The target is 8-oxo-dGTP diphosphatase from Bacteroidota.

Target sequence: MLYVTCALIIHQEKILICQRSEKMKLPLKWEFPGGKIEAGESKKDCLIREIKEELHLDIEVNEPLQMVEHHYIDFSLQLFPFVCTVIAGELTPQEHAQAIWVSRQQLMNYDWAEADIPIVKEFLSGNIIKD

Starting nanobody, numbered sequentially along the chain: DVQLVESGGGLVQAGGSLRLSCAASGFTLKDYYTYWGRQAPGKGREWVSDILNDGGIAYYASSVKGRFTISRDNAKNTLYLQMNNLKPEDTALYYCVKATGDGRYGDVVWGQGTQVTVSS

This is the structural model for those sequences.
Amino acid sequence: MLYVTCALIIHQEKILICQRSEKMKLPLKWEFPGGKIEAGESKKDCLIREIKEELHLDIEVNEPLQMVEHHYIDFSLQLFPFVCTVIAGELTPQEHAQAIWVSRQQLMNYDWAEADIPIVKEFLSGNIIKD
Amino acid sequence: DVQLVESGGGLVQAGGSLRLSCAASGFTLKDYYTYWGRQAPGKGREWVSDILNDGGIAYYASSVKGRFTISRDNAKNTLYLQMNNLKPEDTALYYCVKATGDGRYGDVVWGQGTQVTVSS
Repeated sequence: MLYVTCALIIHQEKILICQRSEKMKLPLKWEFPGGKIEAGESKKDCLIREIKEELHLDIEVNEPLQMVEHHYIDFSLQLFPFVCTVIAGELTPQEHAQAIWVSRQQLMNYDWAEADIPIVKEFLSGNIIKD
Repeated sequence: DVQLVESGGGLVQAGGSLRLSCAASGFTLKDYYTYWGRQAPGKGREWVSDILNDGGIAYYASSVKGRFTISRDNAKNTLYLQMNNLKPEDTALYYCVKATGDGRYGDVVWGQGTQVTVSS
């Protein structure tokens, strides 16, 4: 069982989405960026660290969304999503094939990883874009 | 086995310099995102500097920019951090970190770190 945070990052009413590389597990699937929680690390601190590592962005971590438990063939995870905003930095993807800002209306047009689909649906069912 | 071994720490007076090394084994350093972090006593971990594997562009935390220089020697599979004009607030355990290349599901590898102590 993996314990993973992810960030639904909102900037100027757009949402950051990331495509996994061809060499990753779940290749070319779209996801919200994040990472595994390390020992002694809060979910908020983990997410701030992982977004800096993966994207070179500084973020503020805001309200949580519903945790997703998902069972893939090779691994299982509990995914802890948070709404986030950009404080600083210029988007520079380090490992993802792509990282792009998309509108709320475009979110369902992507080939999401299965674990991320409930997060997309929760976001679309509410009006979480900007306060 | 994948390992990161830091060295070059020590006690130094304010204004002094140290050069830290991070020797990588079990993987090719340039093929993975790797960075320097630090942890001051009683504080959280802080990202310090990285050098991108695709272009060699270096980035720094604002607190160290202009004083620290990161470099990579691919032949020695080693990451370096040259620290100049050291200040007491730079006192910390300095460590390097290897990202997994599998994004949010991969394992991060941490070095044990090397202690830097800056006296006023």

Every structure and every effect on binding described here is a computational prediction rather than a measurement.

## Mutant 1: A99H and V108H

The sequence containing A99H and V108H was predicted to bind the target more tightly than the starting design. Both positions lie in the binder's CDR3 loop, where small, nonpolar side chains had only grazed a highly charged surface. His99 now hydrogen-bonded to the target's Glu95, and His108 to its Glu38 and Glu53.

Histidine offers reach and hydrogen-bond donors that alanine and valine lack, which probably suited these glutamates. Neither mutation was tested alone, and both went forward in the new incumbent, the best design so far.

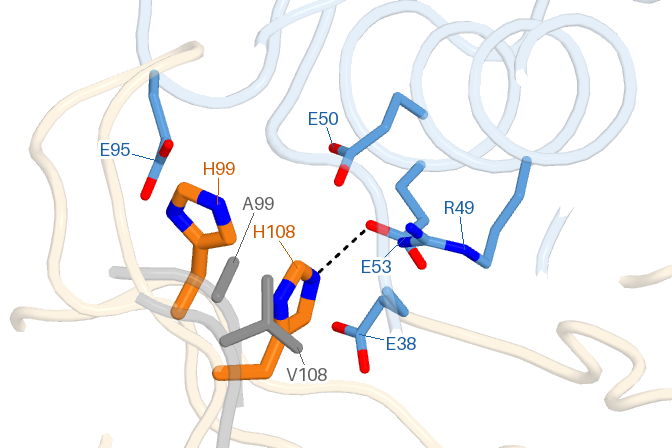
A99H and V108H near target Glu38, Glu53 and Glu95, with old side chains in gray, new ones in orange and target residues in blue. These views use one predicted model apiece and draw its polar contacts as dashes; the discussion ignores those that don't recur across predictions.

## Mutant 2: G103Y and Y105D

As a result of G103Y and Y105D, predicted affinity decreased sharply. In the incumbent's CDR3, Gly103 brushed the target's Arg20, Met24, Glu54 and Glu95, while Tyr105 rested against its Leu2, Val4, Arg20, Phe75 and Leu77.

The mutant could not be placed reliably on the target, so its contacts are unknown. A bulky ring may not fit at 103, and a small, charged aspartate seems a poor match for the largely hydrophobic patch around 105.

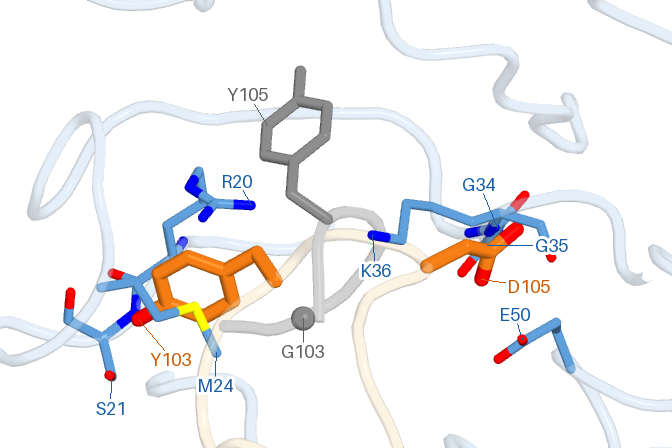
G103Y and Y105D laid onto the incumbent's pose, near target Arg20, Met24, Lys36 and Glu50.

## Mutant 3: Y105E and D107E

With Y105E and D107E, the binder's modelled affinity fell. Glu107 preserved the salt bridge that Asp107 had made to target Lys36. Glu105 gained one to target Arg20, but gave up the tyrosine's packing against Val4 and Leu77 and brought negative charge close to the target's Glu31.

Nearby, the binder's Asp102 lost its bonds to target Arg20 and the Lys25 backbone. The new salt bridge may therefore have come at the expense of an existing network.

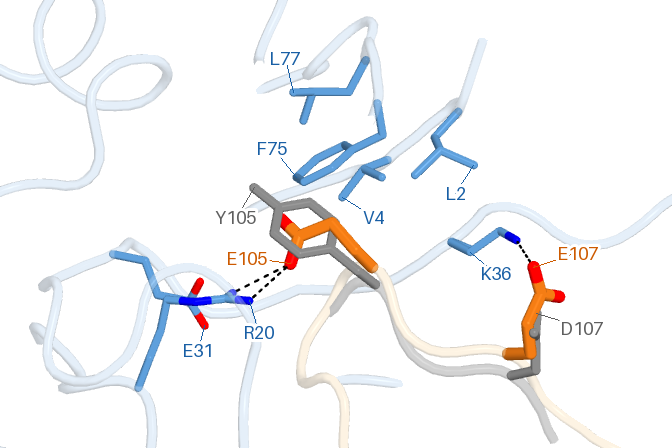
Y105E and D107E with target Val4, Arg20, Glu31, Lys36 and Phe75.

## Mutant 4: G101N and D107Y

Computationally, the binder carrying G101N and D107Y bound less favorably than the incumbent. Asn101 kept the glycine's backbone hydrogen bond to target Glu95. Tyr107, however, made only glancing contact with target Lys36, where aspartate had formed a salt bridge. Losing that charge pair is the simplest explanation, although a cost from Asn101 cannot be excluded.

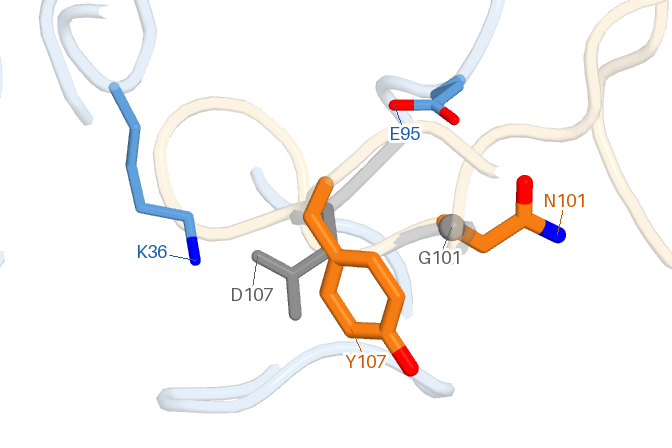
G101N and D107Y beside target Lys36 and Glu95.

## Mutant 5: H99Q and R104S

The sequence containing H99Q and R104S was predicted to bind far more loosely. In the incumbent's CDR3, Arg104 formed salt bridges with the target's Glu31 and Asp116, hydrogen-bonded to its Phe32 backbone and lay against its Val4, Gly34 and Leu79.

No trustworthy complex emerged for the mutant, but a short, neutral serine could hardly do all those jobs. Replacing His99, the partner of target Glu95, may have added to the loss.

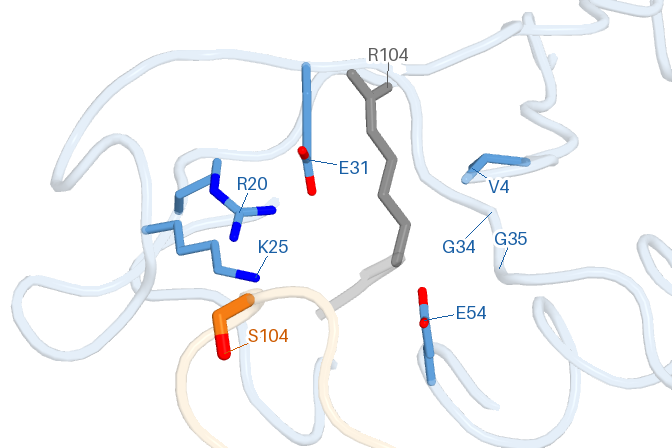
R104S laid onto the incumbent's pose, among target Val4, Arg20, Glu31 and Gly34.

## Mutant 6: Y59R

As a result of Y59R in CDR2, computed affinity decreased. Tyr59 had leaned against the target's His56 and Thr92. Arginine kept that packing and added hydrogen bonds to target His56 and Gln94, so the local contacts do not explain the result.

The cost may have arisen elsewhere: the binder's His108 lost its hydrogen bond to target Glu38, and its framework Arg45 came close to the like-charged target Arg49.

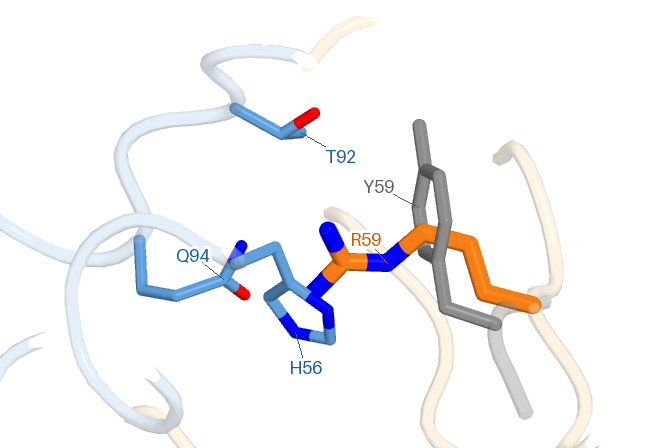
Y59R next to target His56, Thr92 and Gln94.

## Mutant 7: G101S

When the binder was modified through G101S, its predicted affinity held about steady. The backbone hydrogen bond from this CDR3 position to target Glu95 disappeared, leaving serine in light contact with the target's Lys23, Met24 and Glu95. Meanwhile, binder His108 gained a hydrogen bond to target Arg49. The changes may have offset each other, or both may have mattered little. The incumbent kept its glycine.

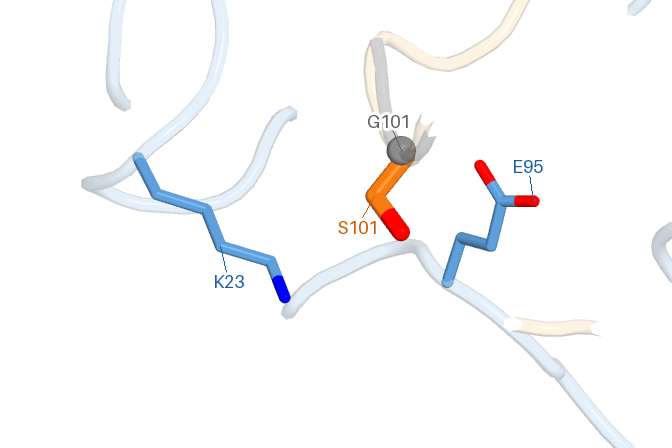
G101S with target Lys23 and Glu95.

## Mutant 8: Y59R and G106D

Computationally, the binder carrying Y59R and G106D bound more favorably than the incumbent. Arg59 again hydrogen-bonded to target His56 and Gln94. Because Y59R alone had hurt the same incumbent, the comparison points to G106D in CDR3 as the helpful change, at least alongside Arg59.

Its own contacts do not show why. Gly106 had skimmed target Lys36, while Asp106 sat near target Glu95, a pairing that should repel. The benefit may have been indirect, since binder His99 picked up a hydrogen bond and packing with target Glu53. Both mutations were carried forward.

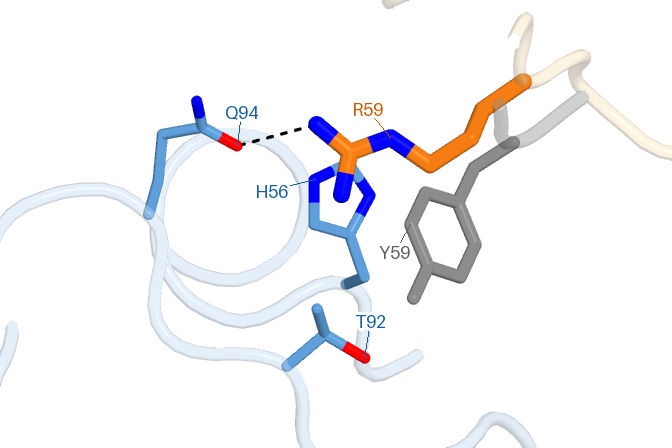
Y59R alongside target His56, Thr92 and Gln94.

## Mutant 9: D102L and R104Y

The sequence containing D102L and R104Y was predicted to bind much more loosely, and its position on the target was uncertain. Both mutations removed charges from CDR3. Asp102 had paired with the target's Arg20 and Lys25, and Arg104 with its Glu31 and Asp116. Leucine and tyrosine offer surface for packing but cannot replace those salt bridges, so either change could have been costly.

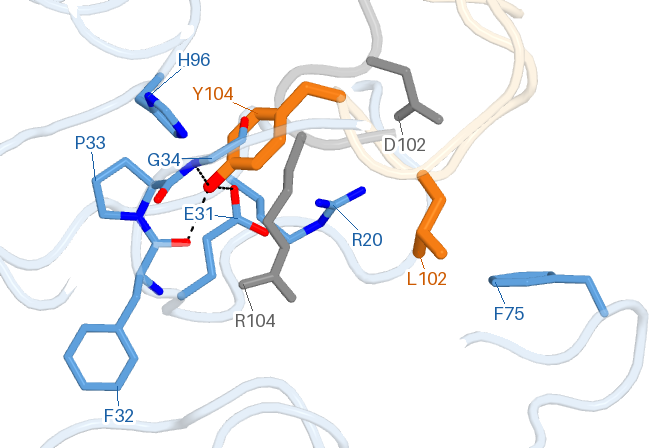
D102L and R104Y near target Arg20, Glu31, Phe32 and Phe75.

## Mutant 10: D102L

As a result of D102L alone, predicted affinity decreased steeply. Besides forming its salt bridges, Asp102 had nestled against target Met24 and Lys25 and hydrogen-bonded to the Lys25 backbone.

The leucine variant gave no dependable binding geometry, even with the binder's Arg104 intact. Leucine is branched much like aspartate but entirely nonpolar, which suggests that this basic patch needs the carboxylate itself.

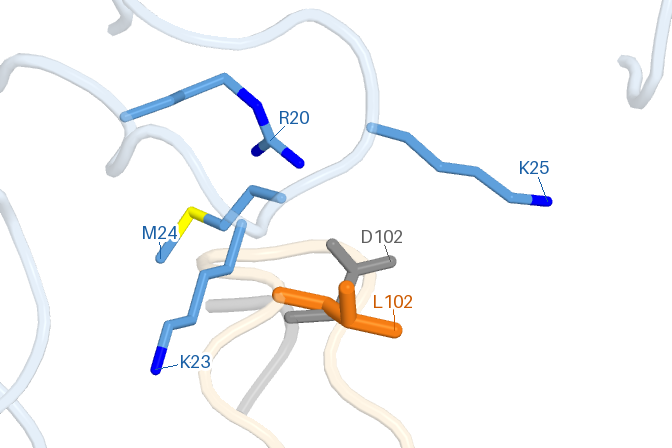
D102L among target Arg20, Lys23, Met24 and Lys25.

## Mutant 11: Y33K and R59Y

With Y33K and R59Y, the binder's modelled affinity rose. In CDR1, Lys33 lay against target Gln94, as the tyrosine had. In CDR2, the restored Tyr59 settled against target His56 and Thr92. The binder's Asp50 also recovered a hydrogen bond to His56 that had been lost in mutant 8, and its framework Trp47 gained contact with target Glu53.

Lysine may suit the acidic surroundings, and tyrosine had already outperformed arginine at 59, but their contributions cannot be separated here. This mutant became the incumbent.

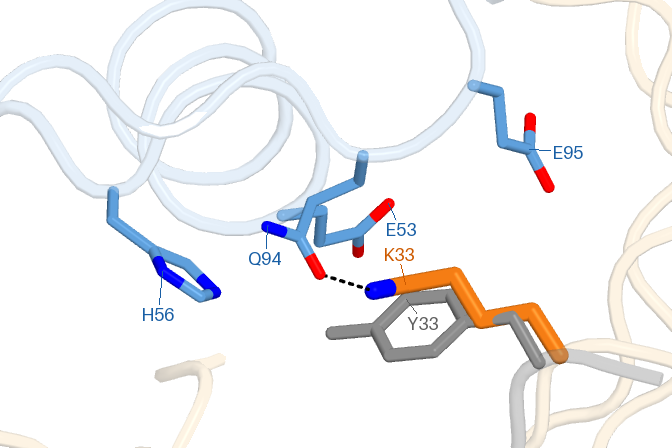
Y33K with target Glu53, His56, Gln94 and Glu95.

## Mutant 12: D50A and R104K

Computationally, the binder carrying D50A and R104K bound far less favorably than the incumbent, with no reliable complex to inspect. Alanine cannot make the hydrogen bond that the binder's Asp50 had formed with target His56. Lysine keeps the positive charge at 104 but lacks arginine's broad guanidinium group, which probably helped it engage target Glu31, Asp116 and the Phe32 backbone together. Either loss, or both, could be responsible.

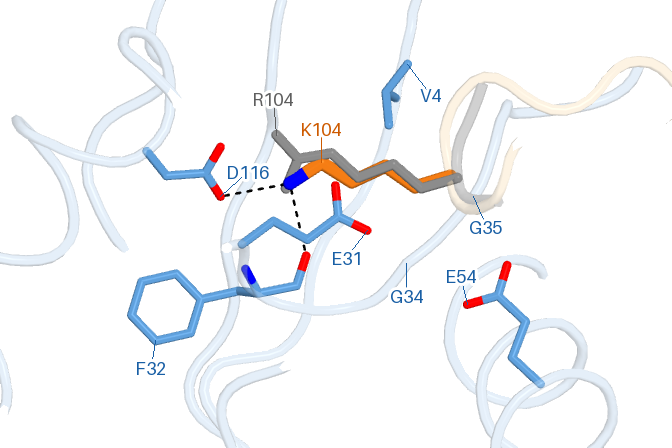
R104K near target Val4, Glu31, Phe32 and Asp116.

## Mutant 13: D50R and Y105H

The sequence containing D50R and Y105H was predicted to bind far more weakly, and its placement was again unresolved. D50R put a long, positive side chain where a short, negative one had bonded to target His56. Y105H offered a smaller, more polar ring to the target's Val4, Arg20, Phe75 and Leu77. Crowding at the first site and poorer packing at the second are both plausible.

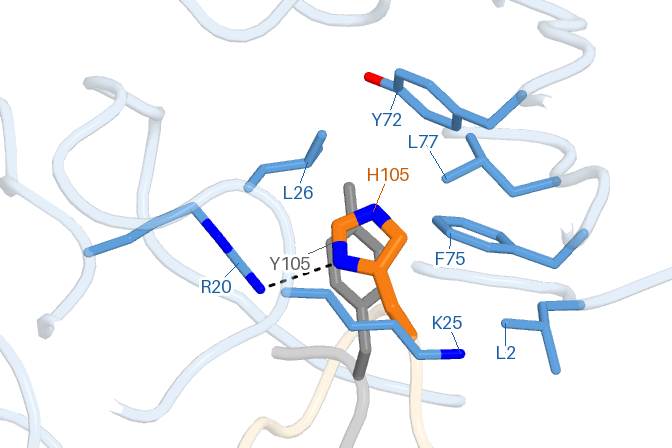
Y105H with target Leu2, Arg20, Phe75 and Leu77.

## Mutant 14: Y59L and R104N

As a result of Y59L and R104N, computed affinity decreased greatly. Leu59 still touched target His56 but no longer packed against Thr92, and the binder's Asp50 lost its bond to His56.

Asn104 hydrogen-bonded to the target's Glu31 and to the backbone of its Phe32 and Gly34. Gone, however, were the salt bridges to target Glu31 and Asp116 and the packing against Val4 and Leu79. Neutral hydrogen bonds seem a poor substitute for arginine's charge and reach, though Leu59 may share the blame.

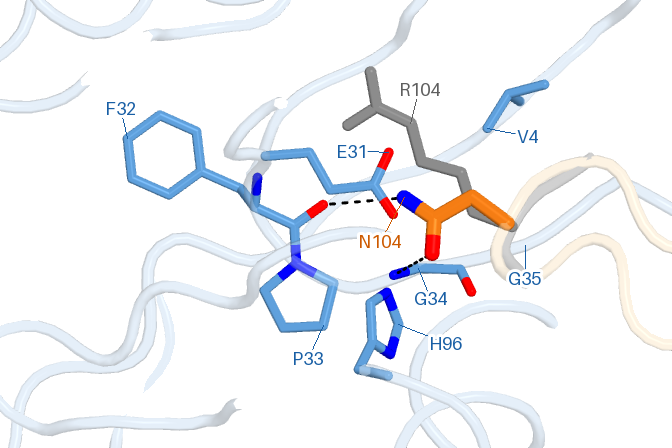
R104N among target Val4, Glu31, Phe32, Pro33 and Gly34.

## Mutant 15: H99R

When the binder was modified through H99R, its predicted affinity rose. In the incumbent, His99 had touched and hydrogen-bonded to target Glu53. Arg99 formed salt bridges with the target's Glu50, Glu53, Glu54 and Glu95. Elsewhere in CDR3, the Gly103 backbone gained a hydrogen bond to target Glu95, and His108 gained one to target Arg49.

Arginine is longer than histidine and reliably charged, which likely made it a better match for this cluster of glutamates. The mutation was kept.

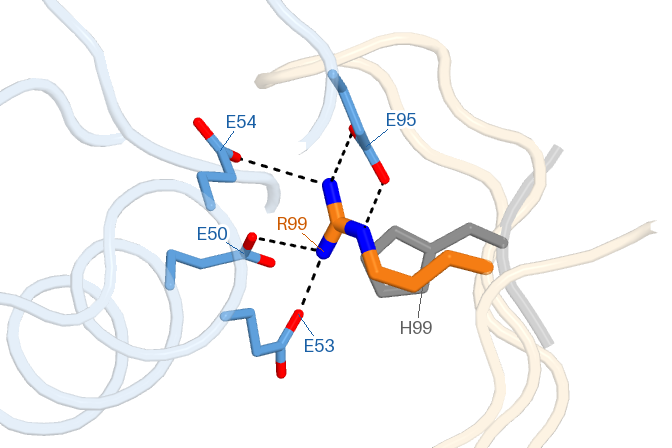
H99R with target Glu50, Glu53, Glu54 and Glu95.

## What this target wants from a binder

The best design overall was mutant 15, which differed from the start by Y33K, A99R, G106D and V108H. It was predicted to bind far better than the starting nanobody, and its interface was modelled with confidence.

Final sequence: DVQLVESGGGLVQAGGSLRLSCAASGFTLKDYKTYWGRQAPGKGREWVSDILNDGGIAYYASSVKGRFTISRDNAKNTLYLQMNNLKPEDTALYYCVKRTGDGRYDDHVWGQGTQVTVSS

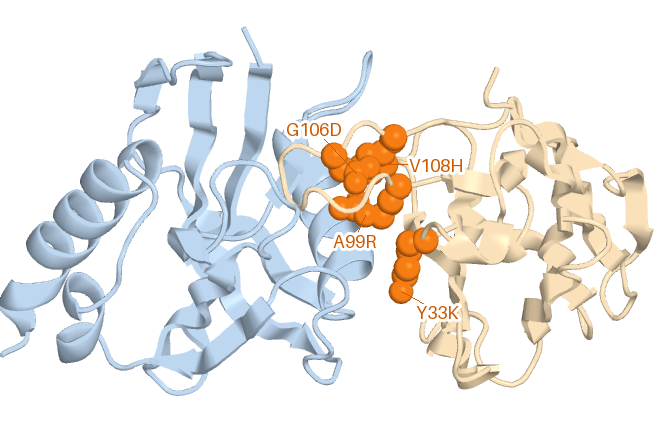
The final complex, with the target in pale blue, the binder in pale orange and the side chains that differ from the start as orange spheres.

The predictions favor a CDR3 that matches the target's charges patch by patch. That means arginine at 99 for the glutamate cluster, aspartate at 102 for target Arg20 and Lys25, arginine at 104 for target Glu31 and Asp116, and an acidic residue at 107 for target Lys36. They also favor tyrosine at 105 against the hydrophobic patch around target Val4 and Phe75, and a hydrogen-bonding histidine at 108. Single mutations support the choices at 99 and 102, while the others rest on paired changes and modelled contacts.

Elsewhere on the binder, the favored design keeps glycine at 101 and 103, with serine tolerated at 101. Its Asp106 appeared to help for unclear reasons. Its Asp50 and Tyr59 meet target His56, and its Lys33 meets target Gln94, with the binder's unchanged Tyr35, Trp47 and Trp110 adding further contacts.

The predictions argue most clearly against swapping the charge at 102 for a hydrophobic side chain. Every mutant that replaced the binder's Asp50, Gly103, Arg104, Tyr105 or Asp107 also fared worse, although each carried a second mutation. Even conservative swaps at those positions deserve caution, as does any new polar contact that disturbs an established one.